Designing a minibinder against a Bacillaceae glutaredoxin

The surface this binder covers on its target, a glutaredoxin from Bacillaceae, is formed mainly by two helical stretches. One presents leucines alongside glutamates and a glutamine. The other presents a tyrosine, a phenylalanine and a glutamate, with an aspartate in the adjoining loop.

Target sequence: MKEVVLYSRPGCKLCEEVKQLIELFDAHVLEVNIEDNPDLLEKYILEIPVVDISGETLDYRSIDYFQLEKRLQ

Starting minibinder, 72 residues: QSVVRKVRIALKMIRKYAERKGDEDFARRVESEIKEIFSKYGLDVNRLSDKDPDEYREVLDELRRLLRRVTQ

This is the structural model for those sequences.
Amino acid sequence: MKEVVLYSRPGCKLCEEVKQLIELFDAHVLEVNIEDNPDLLEKYILEIPVVDISGETLDYRSIDYFQLEKRLQ
Amino acid sequence: QSVVRKVRIALKMIRKYAERKGDEDFARRVESEIKEIFSKYGLDVNRLSDKDPDEYREVLDELRRLLRRVTQ
């Protein structure tokens, strides 16, 4: 089972959509609230949702079912 | 966690991607294909049940293939 780190924040509708997409795969989601860490907030506030899969990051511009499938299957 | 929940998510995403293409005929064909997939297994897309028939796993597999096609 692969692991996906999802950088998000409460109330992020696009982040919830990405979390649901990941649930279609045999993968474990570690959701990281960027509001809990000032460095993460500064780095990702304009980029969320951001996923990290095996050290590769995708942001909201790149994430869709096809891009996730390529990396999670 | 449940297969029916995953089916609901897949349907939502398929419809969302089909709608984003802005082609009304394409969206109608996708919806017809969804109905055909469910009908193949004796199921109704408008009456999803948490009772766990093995058929929902087969439906989910077909919906994943459709989702890949509408995303490309």

At the start, the binder's helix 1 lies along target E17, Q20, L21, E23 and L24 and reaches the backbone of Y65. Helix 3 meets target L24, D64, Y65, F66 and E69. All structures and binding changes here come from a model's assessment of each variant's interface, so they are computed rather than measured. Each variant is built on and compared with the working design, meaning the best one so far.

1. Consider Y17->I. The predicted affinity is lower than that of the starting design. Binder Y17, on helix 1, hydrogen-bonds to the backbone of target Y65, which an isoleucine side chain cannot do. The model cannot place this variant on the target reliably, so blaming the missing bond is only an inference. Tyrosine stays.

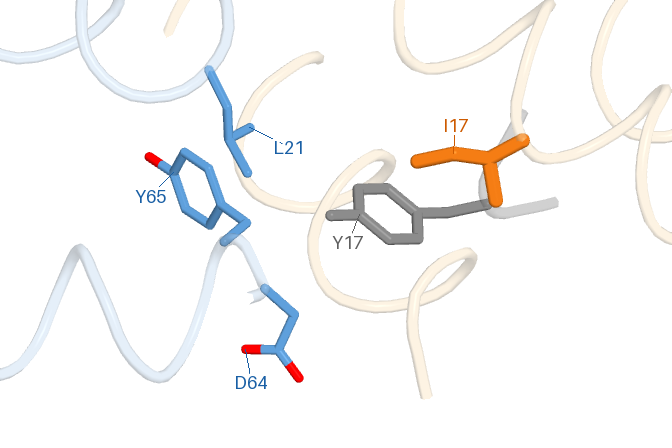
Y17->I near target L21, D64 and Y65, with the old side chain in gray, the new one in orange and target residues in blue. Here and below, any dashes link polar atoms that lie close in one sampled model; some don't hold up in repeat predictions, and the text doesn't count them.

2. The R64->L variant is predicted to bind far more strongly than the working design. On helix 3, the arginine hydrogen-bonds to the backbone of target L24, whereas leucine nestles against target L24 and Y65. A compact, branched hydrocarbon probably fits this nonpolar spot better than a long, flexible, charged chain. The edit is carried forward.

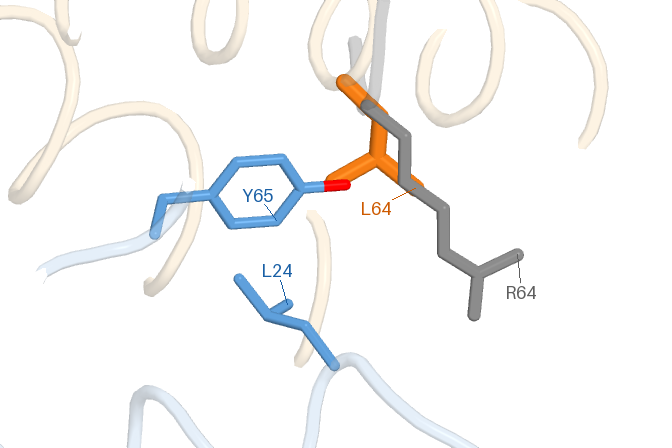
R64->L beside target L24 and Y65.

3. For K12->I, the prediction is an affinity-reducing edit. The helix 1 lysine lies against target E17 and hydrogen-bonds to target Q20, while isoleucine only grazes Q20. New contacts from binder M13 to target Q20 and from binder R20 to target E17, the latter a salt bridge, do not compensate. This polar edge seems to suit lysine's reach and amino group, and K12 is kept.

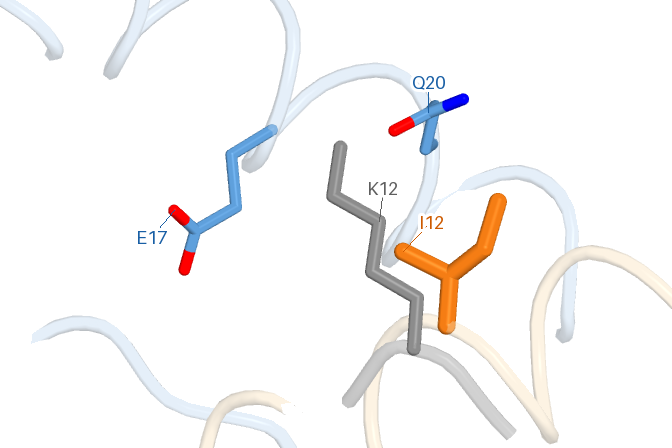
K12->I with target E17 and Q20.

4. Set against the working design, M13->F comes out better in predicted binding. Both side chains reach from helix 1 to target E17 and L21, so the partners alone do not explain the gain. A rigid, flat ring may cover the leucine and the carbon stem of the glutamate more fully than methionine does. F13 joins L64 in the working design.

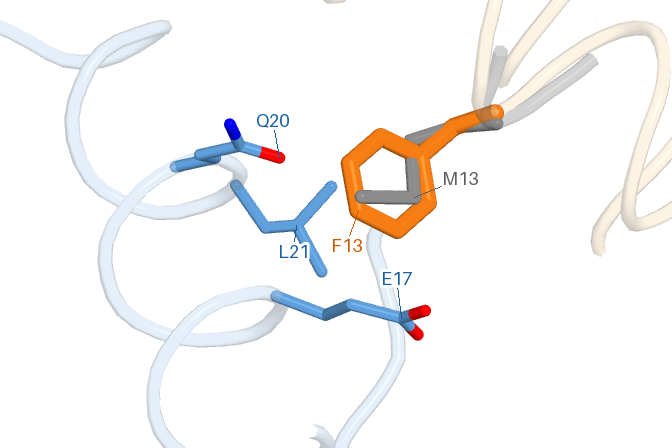
M13->F next to target E17, Q20 and L21.

5. Take F13->Y, which lowers the modelled affinity. Tyrosine keeps the contacts with target E17 and L21 and adds a hydrogen bond to target Q20. One plausible reading is that pulling the hydroxyl away from water costs more than the new bond returns. An extra hydrogen bond is not automatically a gain, and F13 stays.

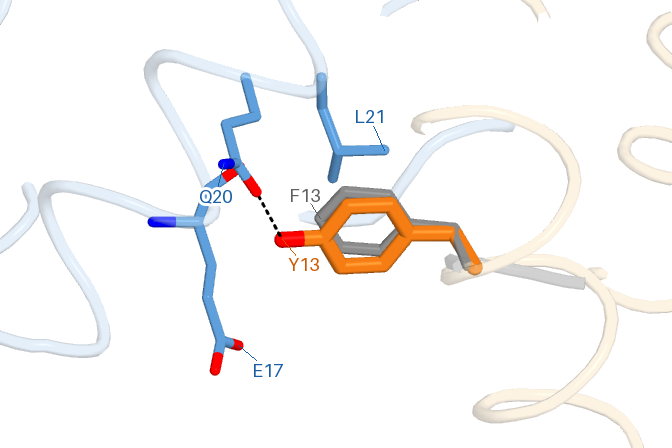
F13->Y with target E17, Q20 and L21.

6. It seems from the prediction that K6->L binds far less strongly than the working design. The helix 1 lysine only brushes target E23 and L24, and leucine settles against E23. Removing a positive charge and putting hydrocarbon beside an acid could be unfavorable, though such light contacts hardly account for the size of the drop. The edit is discarded.

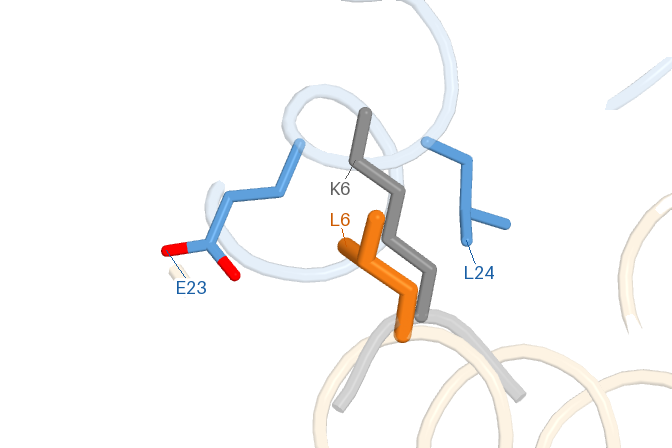
K6->L beside target E23 and L24.

7. Y17->I, now in the design carrying F13 and L64, is classed as reducing the computed affinity. The hydrogen bond to the backbone of target Y65 disappears, and isoleucine finds no lasting partner on the target. Binder T71 also loses touch with target F66. The shorter side chain apparently cannot span the gap that tyrosine crosses, so Y17 remains.

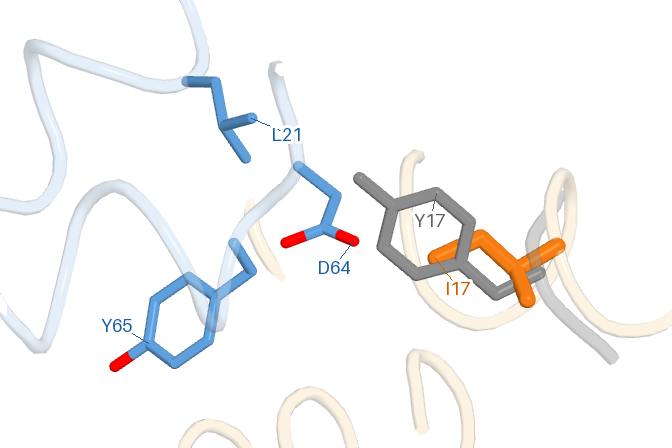
Y17->I with target L21, D64 and Y65.

8. Compared with the working design, L64->M is predicted to be far worse. Methionine touches target L24 and Y65 just as leucine does, and binder F13 even gains a contact with target Q20, so the contacts leave the loss unexplained. Leucine's branched shape and lower flexibility may matter, since being nonpolar is evidently not enough here. L64 is retained.

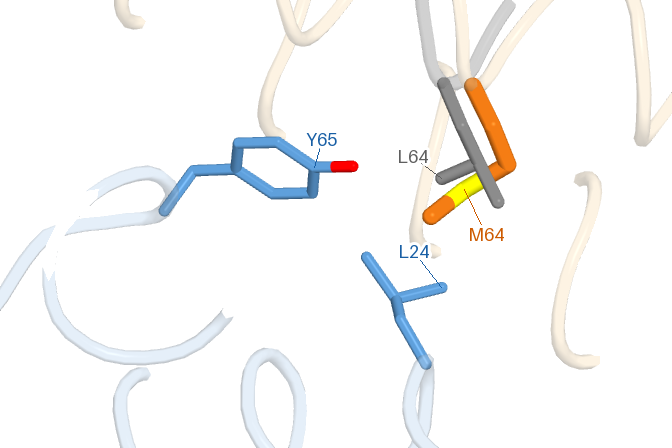
L64->M next to target L24 and Y65.

9. Consider F13->I. The expected affinity falls sharply. Phenylalanine rests on target E17 and L21, but the isoleucine variant yields no trustworthy bound arrangement from which to read new contacts. Isoleucine is shorter and branches close to the backbone, so it may fail to fill the space the ring occupies. The working design is unchanged.

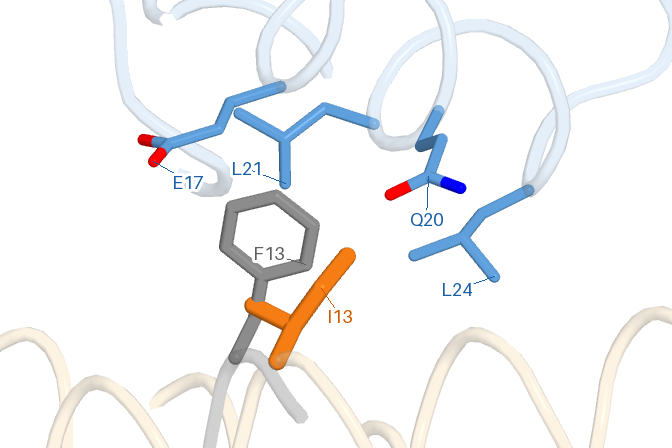
F13->I among target E17, Q20, L21 and L24.

10. The T71->S variant appears, in the model, to bind more strongly than the working design. Near the end of helix 3, threonine sits against target D64, Y65 and F66. Serine instead hydrogen-bonds to D64 and to the backbone of Y65 and F66. Dropping the methyl group probably lets the hydroxyl approach these polar groups at a better angle. S71 is carried forward with F13 and L64.

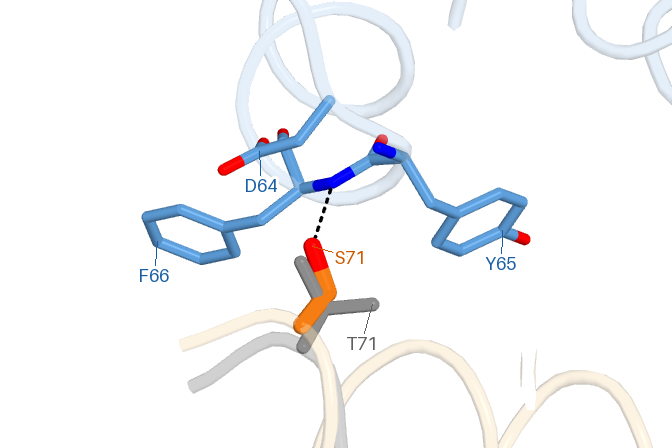
T71->S with target D64, Y65 and F66.

11. F13->Q is predicted to be strongly affinity-reducing. Glutamine keeps the contact with target L21 but loses target E17. Binder K12 also lets go of target E17 and Q20, and binder S71 loses its hydrogen bond to target D64. A flexible amide looks like a poor substitute for a nonpolar ring that may help seat the surrounding interface. F13 is kept.

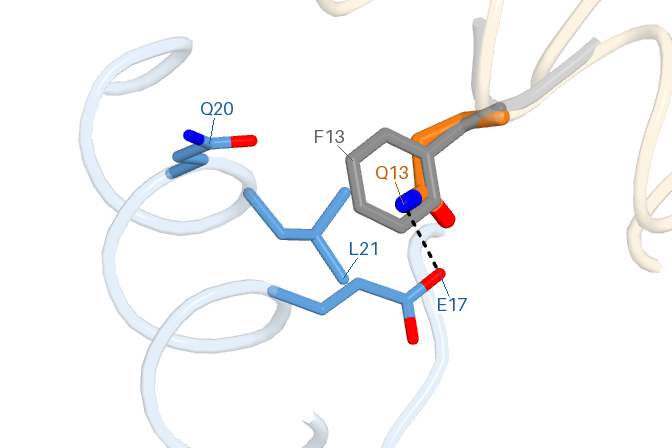
F13->Q beside target E17, Q20 and L21.

12. Next to the working design, Y17->N is worse in computed binding. Here tyrosine leans on target D64 as well as bonding to the backbone of target Y65, while asparagine makes no consistent contact. Binder S71 also loses its hydrogen bonds to target D64, Y65 and F66. Polarity without reach seems insufficient, and Y17, which stays, may help hold S71 in position.

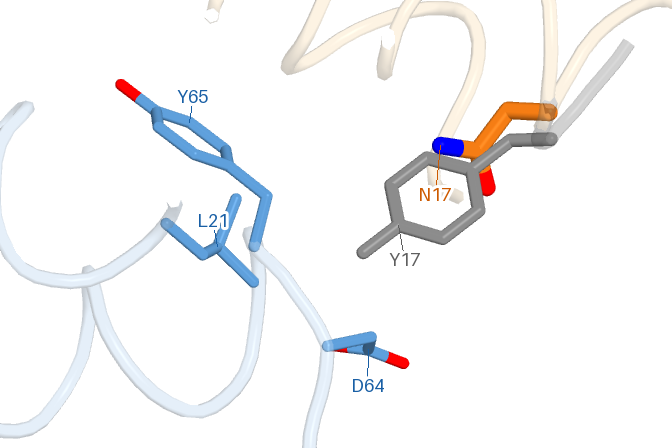
Y17->N near target L21, D64 and Y65.

13. With K6->Y, the predicted affinity is lowered. In the current working design the lysine rests against target L24, and tyrosine touches both L24 and target E23. The added contact brings no benefit, perhaps because, as with leucine, the binder gives up a positive charge near an acidic residue. Lysine remains.

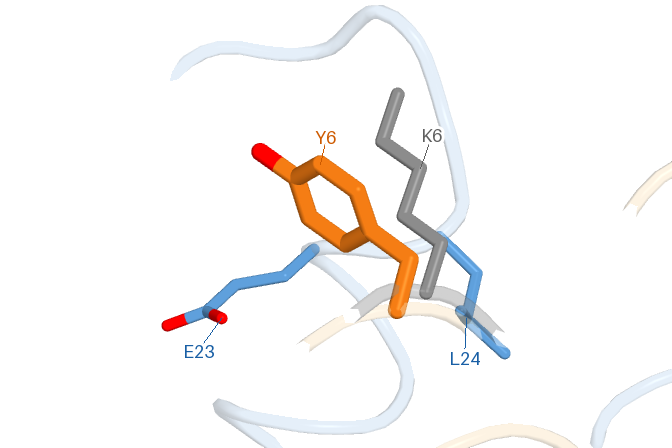
K6->Y with target E23 and L24.

14. The S71->R variant is expected to bind much less strongly than the working design. Arginine contacts target D64 and forms a salt bridge with it, but gives up serine's bonds to the backbone of target Y65 and F66. Binder K12, Y17 and Q72 lose contact with target E17, D64 and F66, respectively. The long side chain probably crowds the site despite its complementary charge, and it is not adopted.

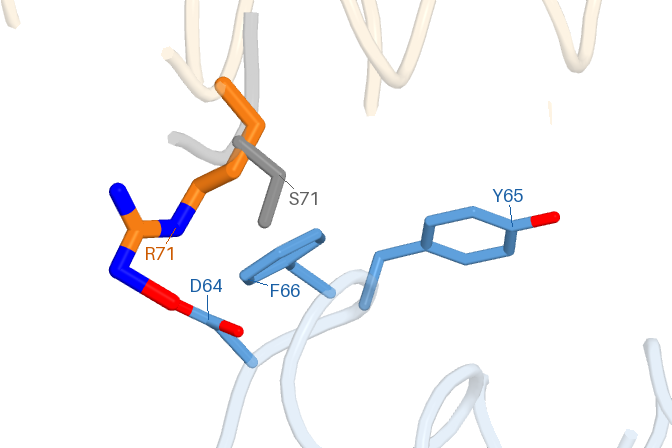
S71->R beside target D64, Y65 and F66.

15. The model classes I9->P as greatly reducing affinity. On helix 1, isoleucine spans target Q20, E23 and L24, while proline scarcely reaches L24. Binder F13 picks up target Q20, but binder R5 loses its salt bridge to target E23, and binder K12 and L64 part from target E17 and L24, respectively. Proline lacks the backbone NH that a helix uses, so distortion likely compounds the lost packing. I9 stays.

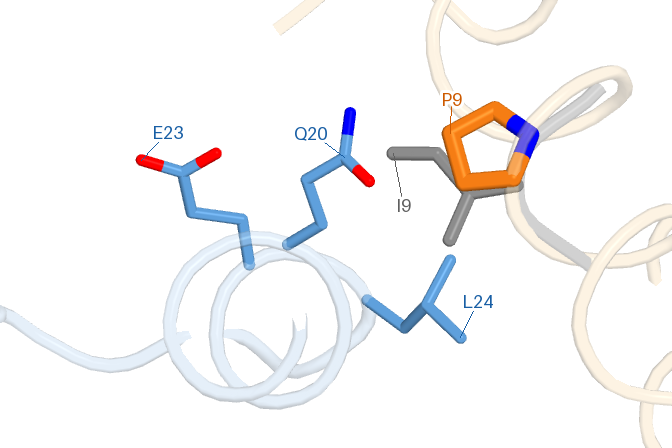
I9->P with target Q20, E23 and L24.

16. Against the working design, Y17->K comes out far worse in predicted binding. Lysine forms a salt bridge with target D64, replacing tyrosine's packing there and its bond to the backbone of target Y65. As with asparagine, binder S71 loses its hydrogen bonds to target D64, Y65 and F66. A charge pair apparently cannot stand in for that network, so Y17 is retained.

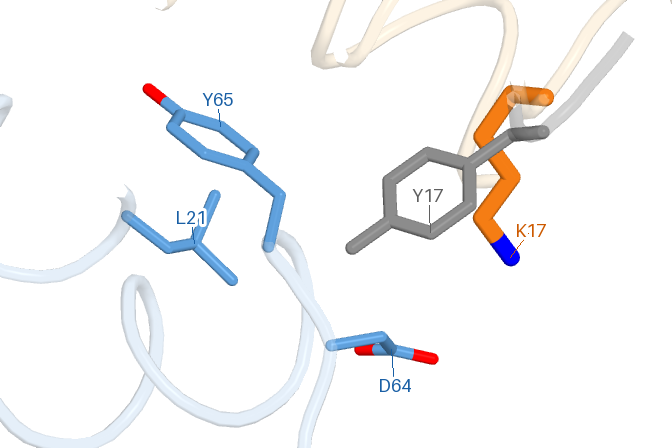
Y17->K next to target L21, D64 and Y65.

17. Consider S71->W. The computed affinity drops steeply. Tryptophan lies against target D64 and makes none of serine's hydrogen bonds. Binder Y17 and Q72 lose their packing with target D64 and F66, respectively, and binder K6 trades target L24 for a salt bridge with target D26. As with arginine, bulk here seems to shift the binder out of position. Serine is kept.

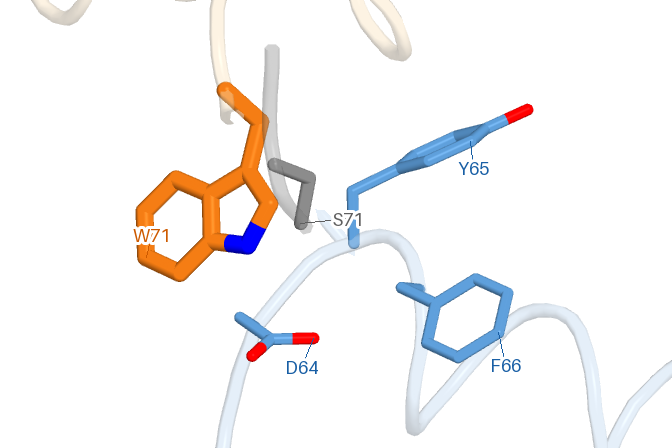
S71->W with target D64, Y65 and F66.

18. The R68->M variant is predicted to bind about as strongly as the working design. On helix 3, arginine lies along target Y65 and E69 and forms a salt bridge with E69. Methionine loses the bridge but still touches both and adds target F66, while binder S71 loses its bonds to target D64 and the Y65 backbone. The extra nonpolar contact may roughly offset the polar losses. With no clear gain, R68 stays.

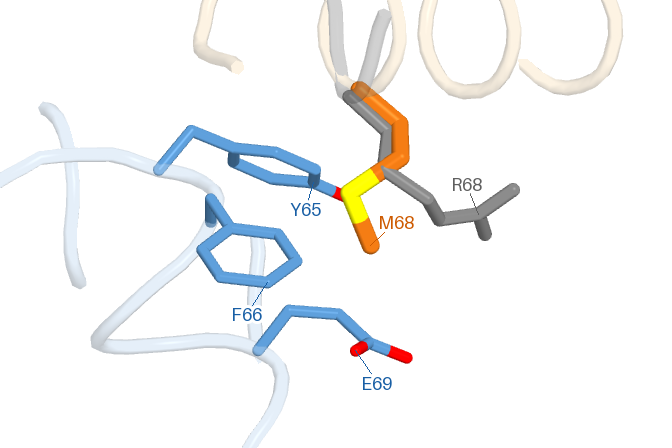
R68->M beside target Y65, F66 and E69.

The best design overall is M13->F + R64->L + T71->S. It is predicted to bind far better than the starting design, and its interface is modelled with confidence.

Final sequence: QSVVRKVRIALKFIRKYAERKGDEDFARRVESEIKEIFSKYGLDVNRLSDKDPDEYREVLDELLRLLRRVSQ

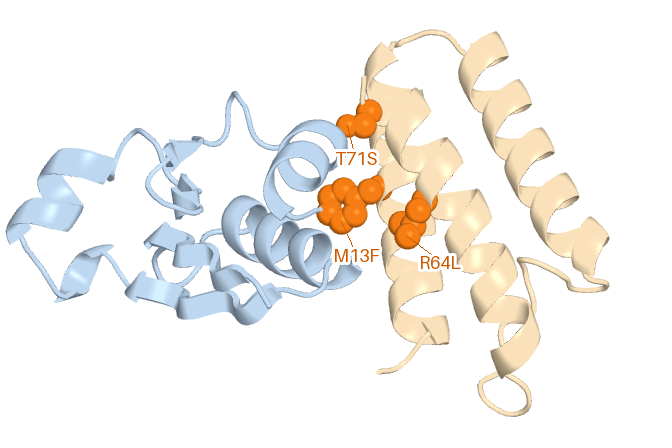
The whole final complex, with the target in pale blue, the binder in pale orange and the side chains that differ from the start as orange spheres.

On helix 1, the predictions favor nonpolar side chains over the target's leucines: I9 against target L24, and a plain aromatic ring, F13, against target L21 and E17. Around them they favor keeping lysines at binder positions 6 and 12, near target E23 and E17. Binder position 17 does best as tyrosine, which has the length and the hydroxyl to reach the backbone of target Y65. Binder R5, K16, L67 and Q72 also contact the target, but their importance is untested.

On helix 3, the predictions favor leucine at position 64, against target L24 and Y65, and the small hydroxyl side chain of serine at 71, where target D64 and the backbone of Y65 and F66 offer hydrogen bonds. Binder position 68 accepts arginine or methionine about equally. The binder edits to avoid are proline at 9, polar groups or isoleucine at 13, replacing the tyrosine at 17, methionine at 64, bulk at 71, and hydrophobic replacements for the lysines at 6 and 12. On this surface, a side chain that fits and preserves its neighbors' contacts tends to do more for predicted binding than one that simply adds a salt bridge or hydrogen bond.